# Side-chain swaps in a nanobody against a GIY-YIG domain protein

The target was a GIY-YIG domain-containing protein from Lactobacillaceae.

Target sequence: MSDHYFFYVLLCADHTLYGGFTNDVAHRFHQHEIGKGAKYTRVKSRHPLKLIYSQAFDTKSAALKAEHAFKHQPRSQKIVFLAQHGVVVE

Starting nanobody, numbered sequentially along the chain: EVQLVESGGGVVQPGGSLRLSCAASGFISSRVWMSWVRQAPGKGPEWVSSIFLDGNTTLYADSVKGRFTISRDNSKNTLYLQMNSLRPEDTALYYCAKDTGLLFLFDYSSQGTLVTVSS

In silico complex, binder last:
């Protein structure tokens, strides 16, 4: 069993960003793909989804803090965060 | 099953430019991500760039931003990578791939096209 927790970012086909939390990235991404993930990602026009970033943490609290920080900032700052971590979204 | 064939590689000096092409042997859905991945000798695969079919969303590795441009001609089922201001560290075998959507994991079986940047 994995002892890791993950913050992750999806890029939607409508150009929006979704931040999430999971202990199993591959499983969670599949749930998003089949419409079982989150209300936001069930919108058909937001598909296909692309997972563009993930970050592992040893504790759930740390992963949730990362998710919260990402979600509670404007898009321009989300883009800066991703670029600082190697992914330039244009 | 769609086959992807890369071309346009070659030997160039630092600062030079190349344009890589990726031709698909059949139709690719208009609602997919496509990617370029490269692999330098003795290293693992490195994601370079991705594009979503509608043409307005592109992604770049920070190491190539501002120098490389990904594009797609949907009428020709062709993906391009324009590489400018080439550096020796860009030397690699370049592959195009239909993107799986997950953490830049790629399923490619093509031969790739070799880019060598050397003085």
């Amino acid at each position: 069993m994995s002892d890791h927790y993950f913050f992750y970012v999806l890029l939607c086909a409508d150009h929006t960003l979704y931040g999430g939390f999971t202990n199993d990235v591959a499983h969670r991404f599949h749930q998003h793909e089949i419409g079982k993930g989150a209300k936001y990602t069930r919108v058909k026009s937001r598909h296909p989804l692309k997972l563009i970033y993930s970050q592992a943490f040893d504790t759930k609290s740390a992963a949730l803090k990362a998710e919260h920080a990402f979600k509670h900032q404007p898009r321009s700052q989300k883009i800066v965060f991703l670029a600082q971590h190697g992914v330039v979204v244009e | 099953e769609v086959q992807l064939v890369e071309s346009g590689g070659g030997v160039v000096q630092p600062g030079g430019s190349l344009r890589l092409s990726c031709a698909a042997s059949g139709f690719i859905s208009s609602r997919v991500w496509m990617s370029w991945v490269r692999q330098a000798p003795g290293k693992g695969p490195e994601w370079v760039s991705s594009i979503f079919l509608d043409g307005n969303t592109t992604l770049y590795a920070d190491s190539v931003k501002g120098r490389f441009t990904i594009s797609r001609d949907n009428s020709k089922n062709t993906l391009y990578l324009q590489m400018n201001s080439l550096r020796p560290e860009d030397t690699a075998l370049y592959y195009c791939a239909k993107d799986t959507g997950l953490l830049f994991l790629f399923d490619y079986s093509s031969q790739g096209t070799l880019v060598t940047v050397s003085s």

All structures and binding outcomes described here were computed predictions, not measurements.

## Arginine 31 to methionine

The starting nanobody served as the template, the best design so far. Its Arg31, in the first binding loop (CDR1), hydrogen-bonded to the backbone of target His47. The predicted verdict on the methionine variant was strongly detrimental. No reliable complex emerged, perhaps because methionine cannot donate that hydrogen bond.

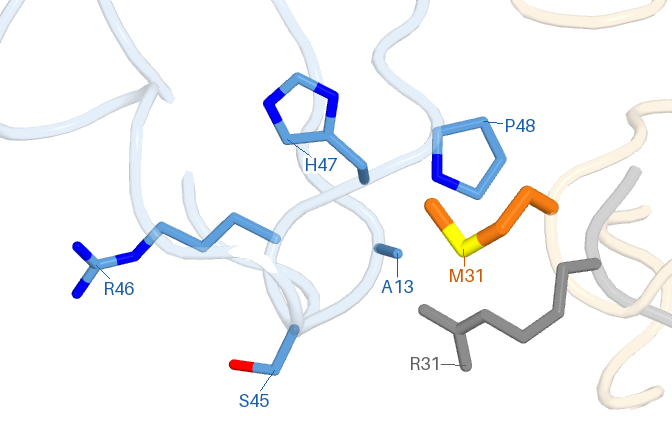
Arginine 31 (gray) to methionine (orange), overlaid on the template's pose, with target residues including His47 and Pro48 in blue. These views use one predicted model apiece and draw its polar contacts as dashes; some don't hold up in repeat predictions, and the text doesn't count them.

## Valine 32 to leucine

Next along CDR1, Val32 only grazed target Pro48. Swapping it for leucine gave a much worse predicted binder, with no dependable placement. So slight a contact does not explain the loss, although the longer side chain may have disturbed the loop.

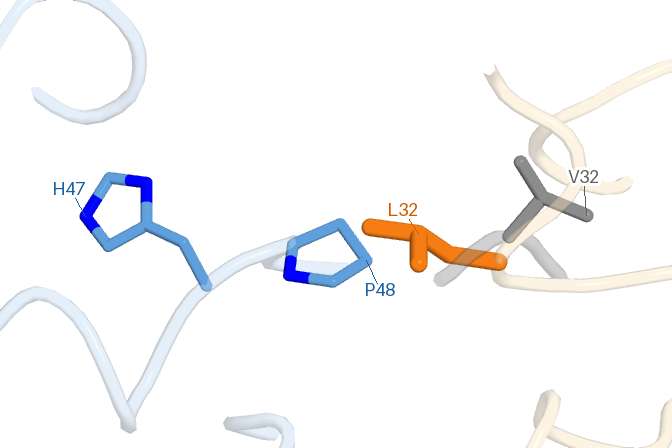
Valine 32 to leucine, overlaid on the template's pose near target His47 and Pro48.

## Glycine 101 to tyrosine

Gly101, in the third binding loop (CDR3), formed a backbone-to-backbone hydrogen bond with Leu51 in a target strand. If tyrosine replaced it, binding was expected to fall sharply. The docking became uncertain. Paired backbones lie close together, possibly leaving no room for a ring.

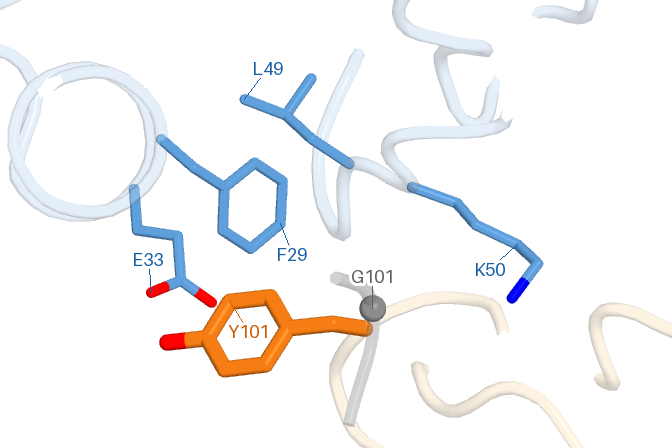
Glycine 101 to tyrosine, overlaid near target Phe29, Glu33, Leu49 and Lys50.

## Glycine 101 to phenylalanine

The same glycine, paired with target Leu51, was changed to phenylalanine. The computed verdict was severely detrimental, and the interface was left undefined. Since phenylalanine lacks tyrosine's hydroxyl, that group alone was unlikely to explain the previous result.

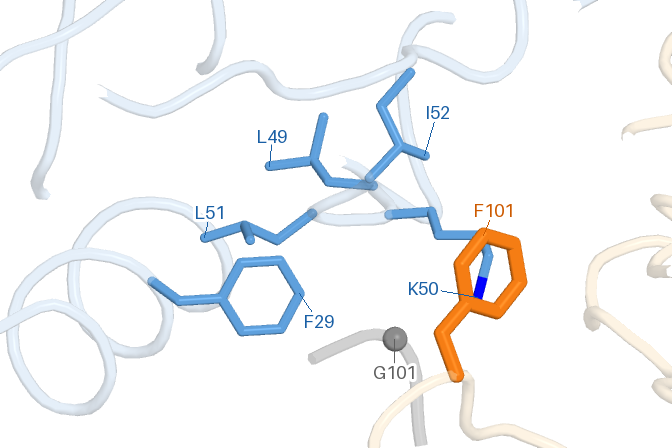
Glycine 101 to phenylalanine, overlaid near target Phe29, Lys50 and Leu51.

## Arginine 31 to tyrosine

Binder Arg31, the partner of target His47, was exchanged for tyrosine. The result was a far worse predicted binder that could not be placed reliably. Tyrosine can donate a hydrogen bond, but probably could not reproduce what arginine's flexible, charged side chain provided.

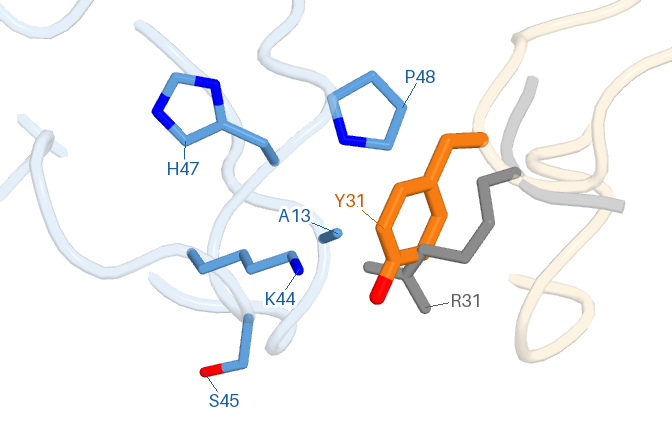
Arginine 31 to tyrosine, overlaid near target Ser45, His47 and Pro48.

## Leucine 102 to isoleucine

Leu102 of CDR3 rested against the target's helical Ala26 and Phe29 and its strand residue Leu51. With isoleucine there, binding was expected to stay about level, and the template was retained.

Ile102 kept target Phe29 and Leu51 but lost Ala26, while binder Leu103 shifted its packing from target Leu51 to Lys50 and Val87. The gains and losses may have cancelled.

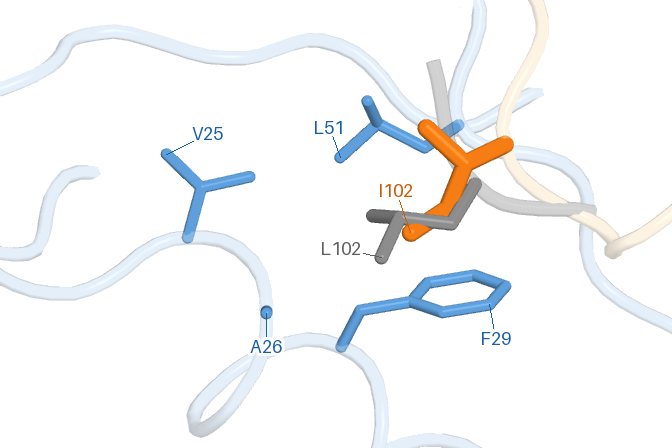
Leucine 102 to isoleucine, with target Val25, Ala26, Phe29 and Leu51.

## Aspartate 99 to tyrosine

Asp99 of CDR3 lay against target Lys50 and formed a salt bridge with it. The tyrosine variant was judged highly detrimental to predicted binding. It yielded no credible arrangement, plausibly because a bulky neutral ring deprived the lysine of its counter-charge.

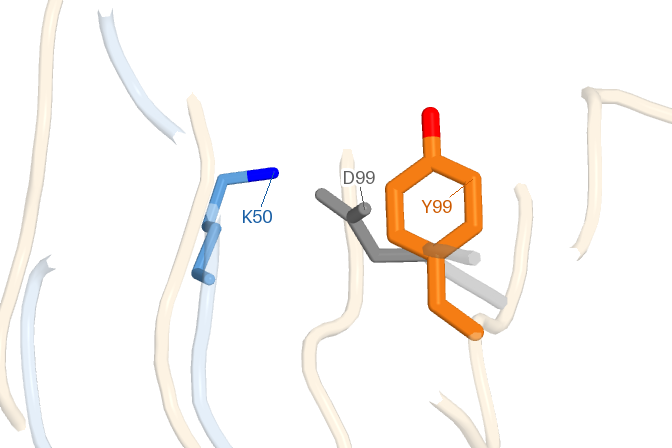
Aspartate 99 to tyrosine, overlaid near target Lys50.

## Glycine 101 to proline

Proline was placed at binder position 101, where glycine had bonded to the backbone of target Leu51. This made a much worse computed binder, of uncertain orientation. Proline has no amide hydrogen and restricts backbone rotation, either of which could have upset the pairing.

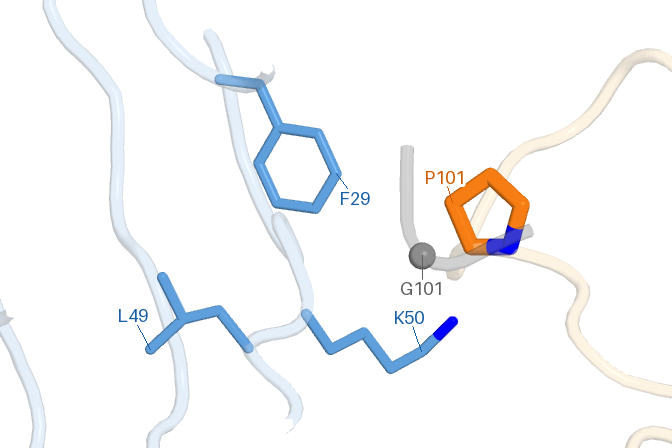
Glycine 101 to proline, overlaid near target Phe29, Leu49 and Lys50.

## Phenylalanine 104 to arginine

Phe104 of CDR3 leaned on target Lys50 and Ile52. If it became arginine, binding was predicted to drop steeply. No trustworthy contacts could be assigned. The swap probably removed nonpolar packing while bringing a positive charge close to the lysine.

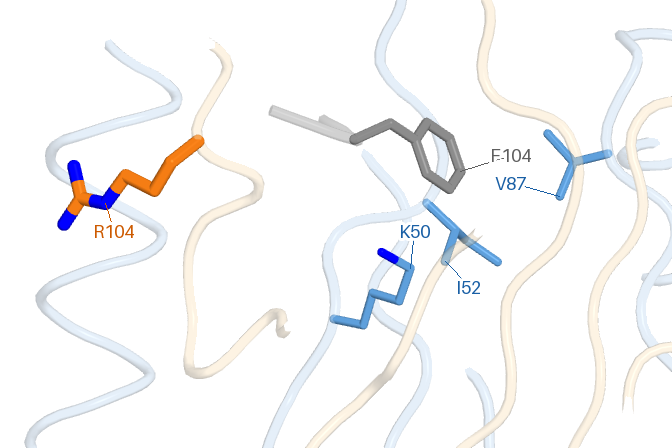
Phenylalanine 104 to arginine, overlaid near target Lys50, Ile52 and Val87.

## Phenylalanine 52 to tyrosine

Phe52, in the second binding loop (CDR2), touched target Ala13 and Pro48. For tyrosine, the modelled verdict was strongly detrimental, with no convincing complex. The only addition was a hydroxyl, which may have lacked either space or a hydrogen-bond partner against these nonpolar residues.

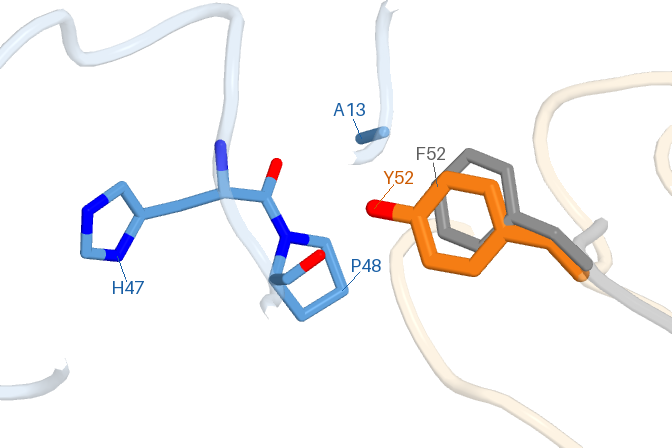
Phenylalanine 52 to tyrosine, overlaid near target Ala13, His47 and Pro48.

## Phenylalanine 104 to lysine

Binder Phe104, lying over target Lys50 and Ile52, was swapped for lysine. The prediction was a far worse binder whose position remained unresolved. As with arginine, a flexible cation seemed a poor substitute for a ring on this patch.

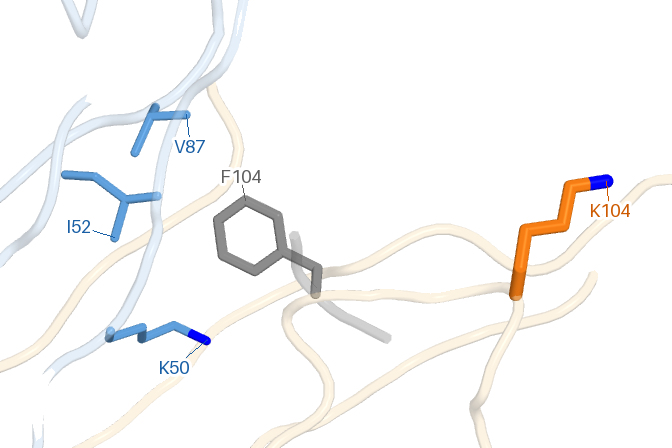
Phenylalanine 104 to lysine, overlaid near target Lys50, Ile52 and Val87.

## Glycine 101 to leucine

Binder Gly101 met target Leu51 through its backbone. If leucine took its place, binding was expected to decline greatly. No clear binding geometry appeared, suggesting that the difficulty here extended beyond rings to a flexible aliphatic side chain.

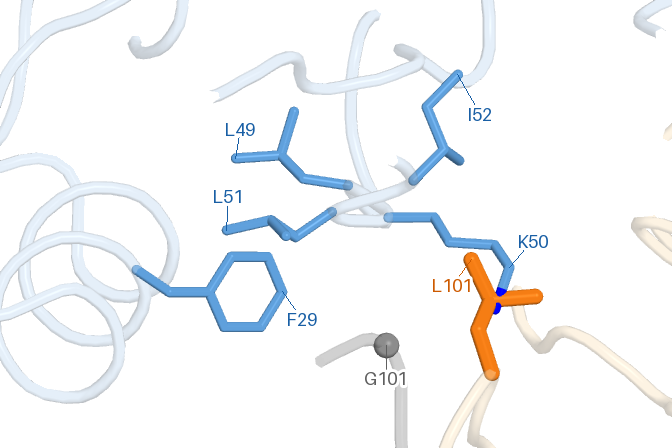
Glycine 101 to leucine, overlaid near target Phe29, Lys50 and Leu51.

## Leucine 102 to phenylalanine

Binder Leu102, in contact with target Ala26, Phe29 and Leu51, was changed to phenylalanine. The predicted verdict was beneficial, and this variant became the template.

Phe102 kept those partners and also reached target Val25. Binder Leu103 gained a hydrogen bond from its backbone to target Lys50 and packing against Tyr53. The broader ring probably filled the nonpolar surface between helix and strand more fully, helping to seat the adjoining loop.

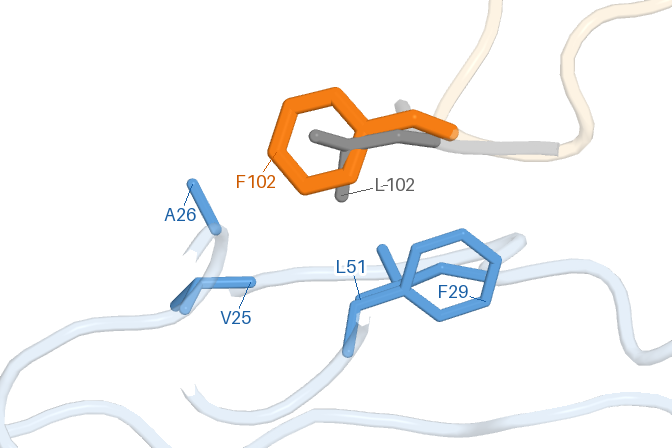
Leucine 102 to phenylalanine, with target Val25, Ala26, Phe29 and Leu51.

## Arginine 31 to isoleucine

In the new template, Arg31 bonded to the backbone of target His47 and touched Pro48. Isoleucine made a much worse predicted binder, without a reliable interface. It might suit a proline neighbor but, like methionine, could not supply the hydrogen bond, a likely cause of the loss.

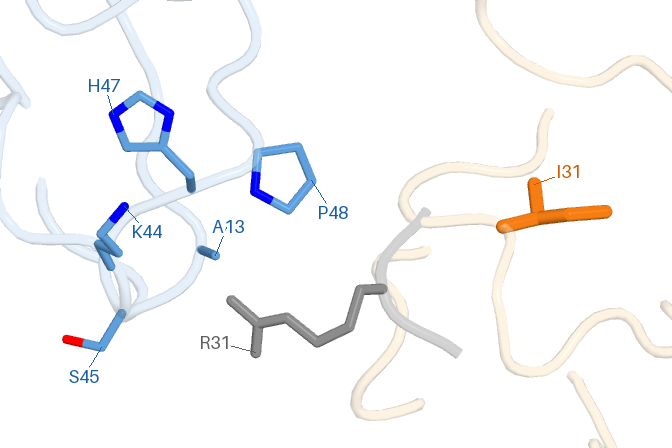
Arginine 31 to isoleucine, overlaid near target Ser45, His47 and Pro48.

## Threonine 57 to phenylalanine

Thr57 of CDR2 touched target Leu11 and His15 and hydrogen-bonded to the histidine. If phenylalanine replaced it, binding was expected to rise. The swap joined Phe102 in the template.

Phe57 lay across target Ala13, Asp14 and His15, giving up the hydrogen bond and the Leu11 contact. Binder Arg31 gained a bond to the backbone of target Ser45. Broader packing apparently outweighed the lost polar interaction.

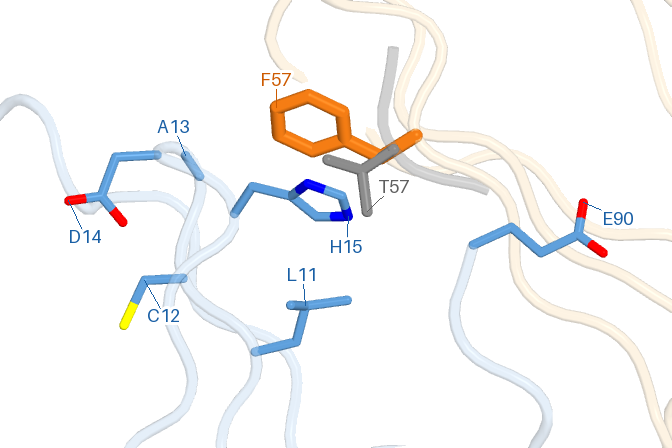
Threonine 57 to phenylalanine, with target Leu11, Ala13, Asp14 and His15.

## Glycine 101 to leucine, revisited

Gly101 still paired with target Leu51 in the updated template when leucine was tried again. The computed verdict was severely detrimental, and the docking was again indeterminate. Improved packing elsewhere evidently could not compensate for losing glycine.

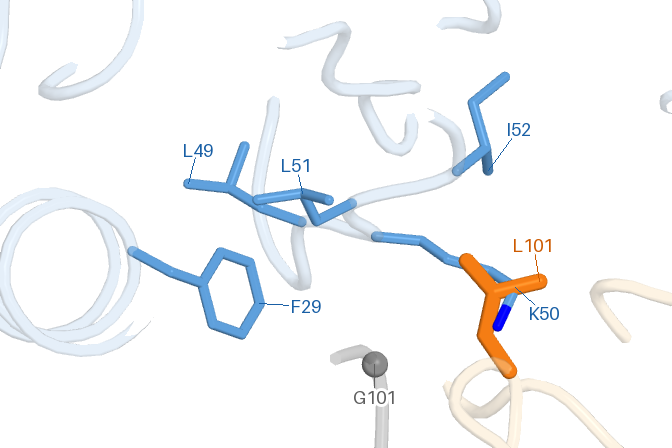
Glycine 101 to leucine, overlaid on the updated template's pose near target Phe29, Lys50 and Leu51.

## Glycine 101 to aspartate

Aspartate next replaced binder Gly101 opposite target Leu51. It gave a far worse modelled binder with no well-supported placement. An acidic residue thus fared like the aromatic, aliphatic and cyclic ones, pointing to a need for glycine's small size or backbone freedom.

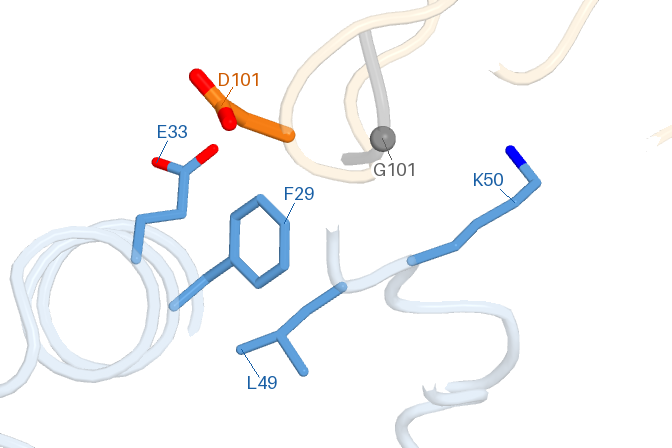
Glycine 101 to aspartate, overlaid near target Phe29, Glu33, Leu49 and Lys50.

## Phenylalanine 57 to leucine

Binder Phe57 covered target Ala13, Asp14 and His15. With leucine substituted, binding was predicted to remain roughly flat, and the template kept phenylalanine.

Leu57 touched target Leu11 and His15, and binder Arg31 lost its bond to target Ser45. Neither that bond nor an aromatic ring seemed essential, provided position 57 offered a sizeable nonpolar group.

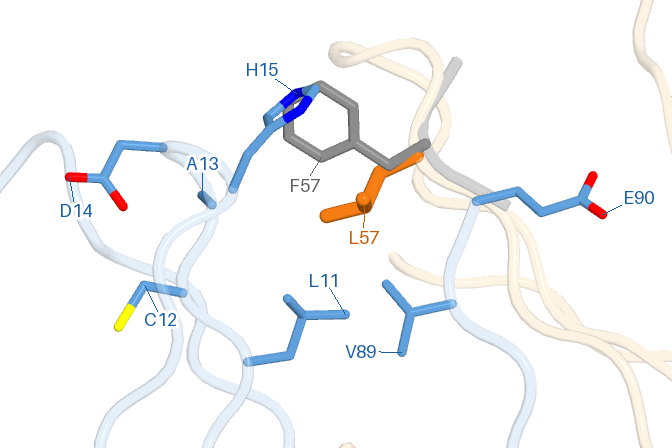
Phenylalanine 57 to leucine, with target Leu11, Ala13, Asp14 and His15.

## Phenylalanine 102 to isoleucine

Binder Phe102 spanned target Val25, Ala26, Phe29 and Leu51. The predicted verdict on isoleucine was detrimental, so phenylalanine stayed.

Ile102 reached only target Phe29 and Leu51. Binder Leu103 traded packing on target Leu51 and Tyr53 for Ile52 and Val87, and binder Phe104 lost target Lys50. Isoleucine had earlier matched leucine, so both probably fell short of the ring's reach along the helix.

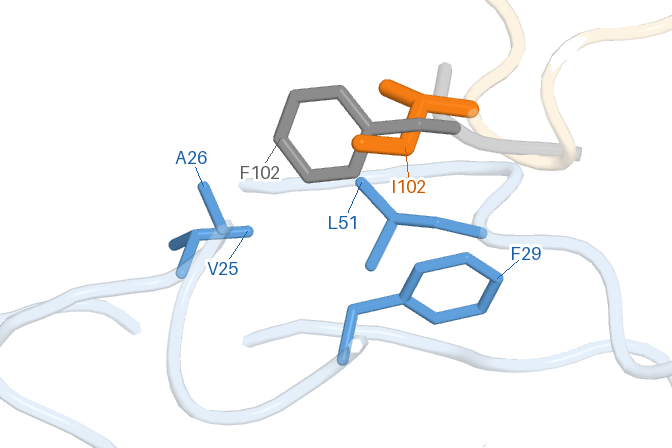
Phenylalanine 102 to isoleucine, with target Val25, Ala26, Phe29 and Leu51.

## The resulting design and the target's preferences

The best design combined leucine 102 to phenylalanine with threonine 57 to phenylalanine. It was predicted to bind far better than the starting nanobody, through a confidently modelled interface.

Final sequence: EVQLVESGGGVVQPGGSLRLSCAASGFISSRVWMSWVRQAPGKGPEWVSSIFLDGNFTLYADSVKGRFTISRDNSKNTLYLQMNSLRPEDTALYYCAKDTGFLFLFDYSSQGTLVTVSS

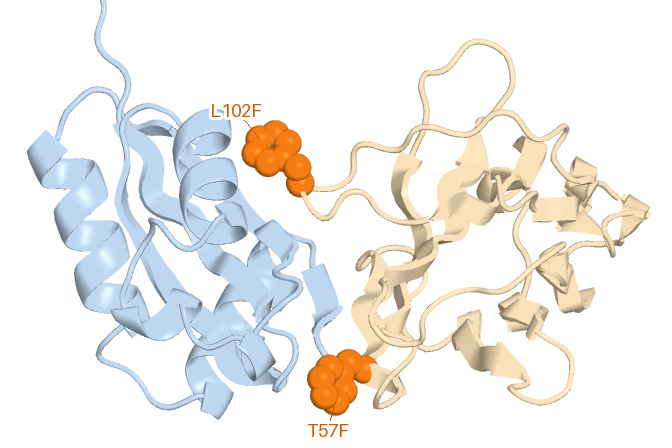
The final complex, with the target pale blue, the binder pale orange, and binder Phe57 and Phe102 as orange spheres.

The predictions favored an interface built on backbone pairing. Binder Gly101 and Leu103 bonded to target Leu51, while binder Thr58, Tyr60 and Asp62 bonded to target Glu90, Val88 and Gly86, respectively. Binder Trp33 and Leu59 added packing against target Leu11 and Lys50. Of these positions only 101 was varied, and it tolerated none of the replacements for glycine.

Around that pairing, the favored binder side chains were phenylalanine at 102 for the target's helix and strand, and phenylalanine or leucine at 57 beside target His15. The predictions also favored keeping binder Arg31 for the backbone of target His47, binder Asp99 for the charge of target Lys50, and the nonpolar rings of binder Phe52 and Phe104.

They argued against a positive charge at 104, a hydroxyl on the ring at 52, and lengthening Val32 to leucine. Added nonpolar bulk improved predicted binding at 57 and 102, where it apparently extended existing packing while leaving the backbone pairing intact.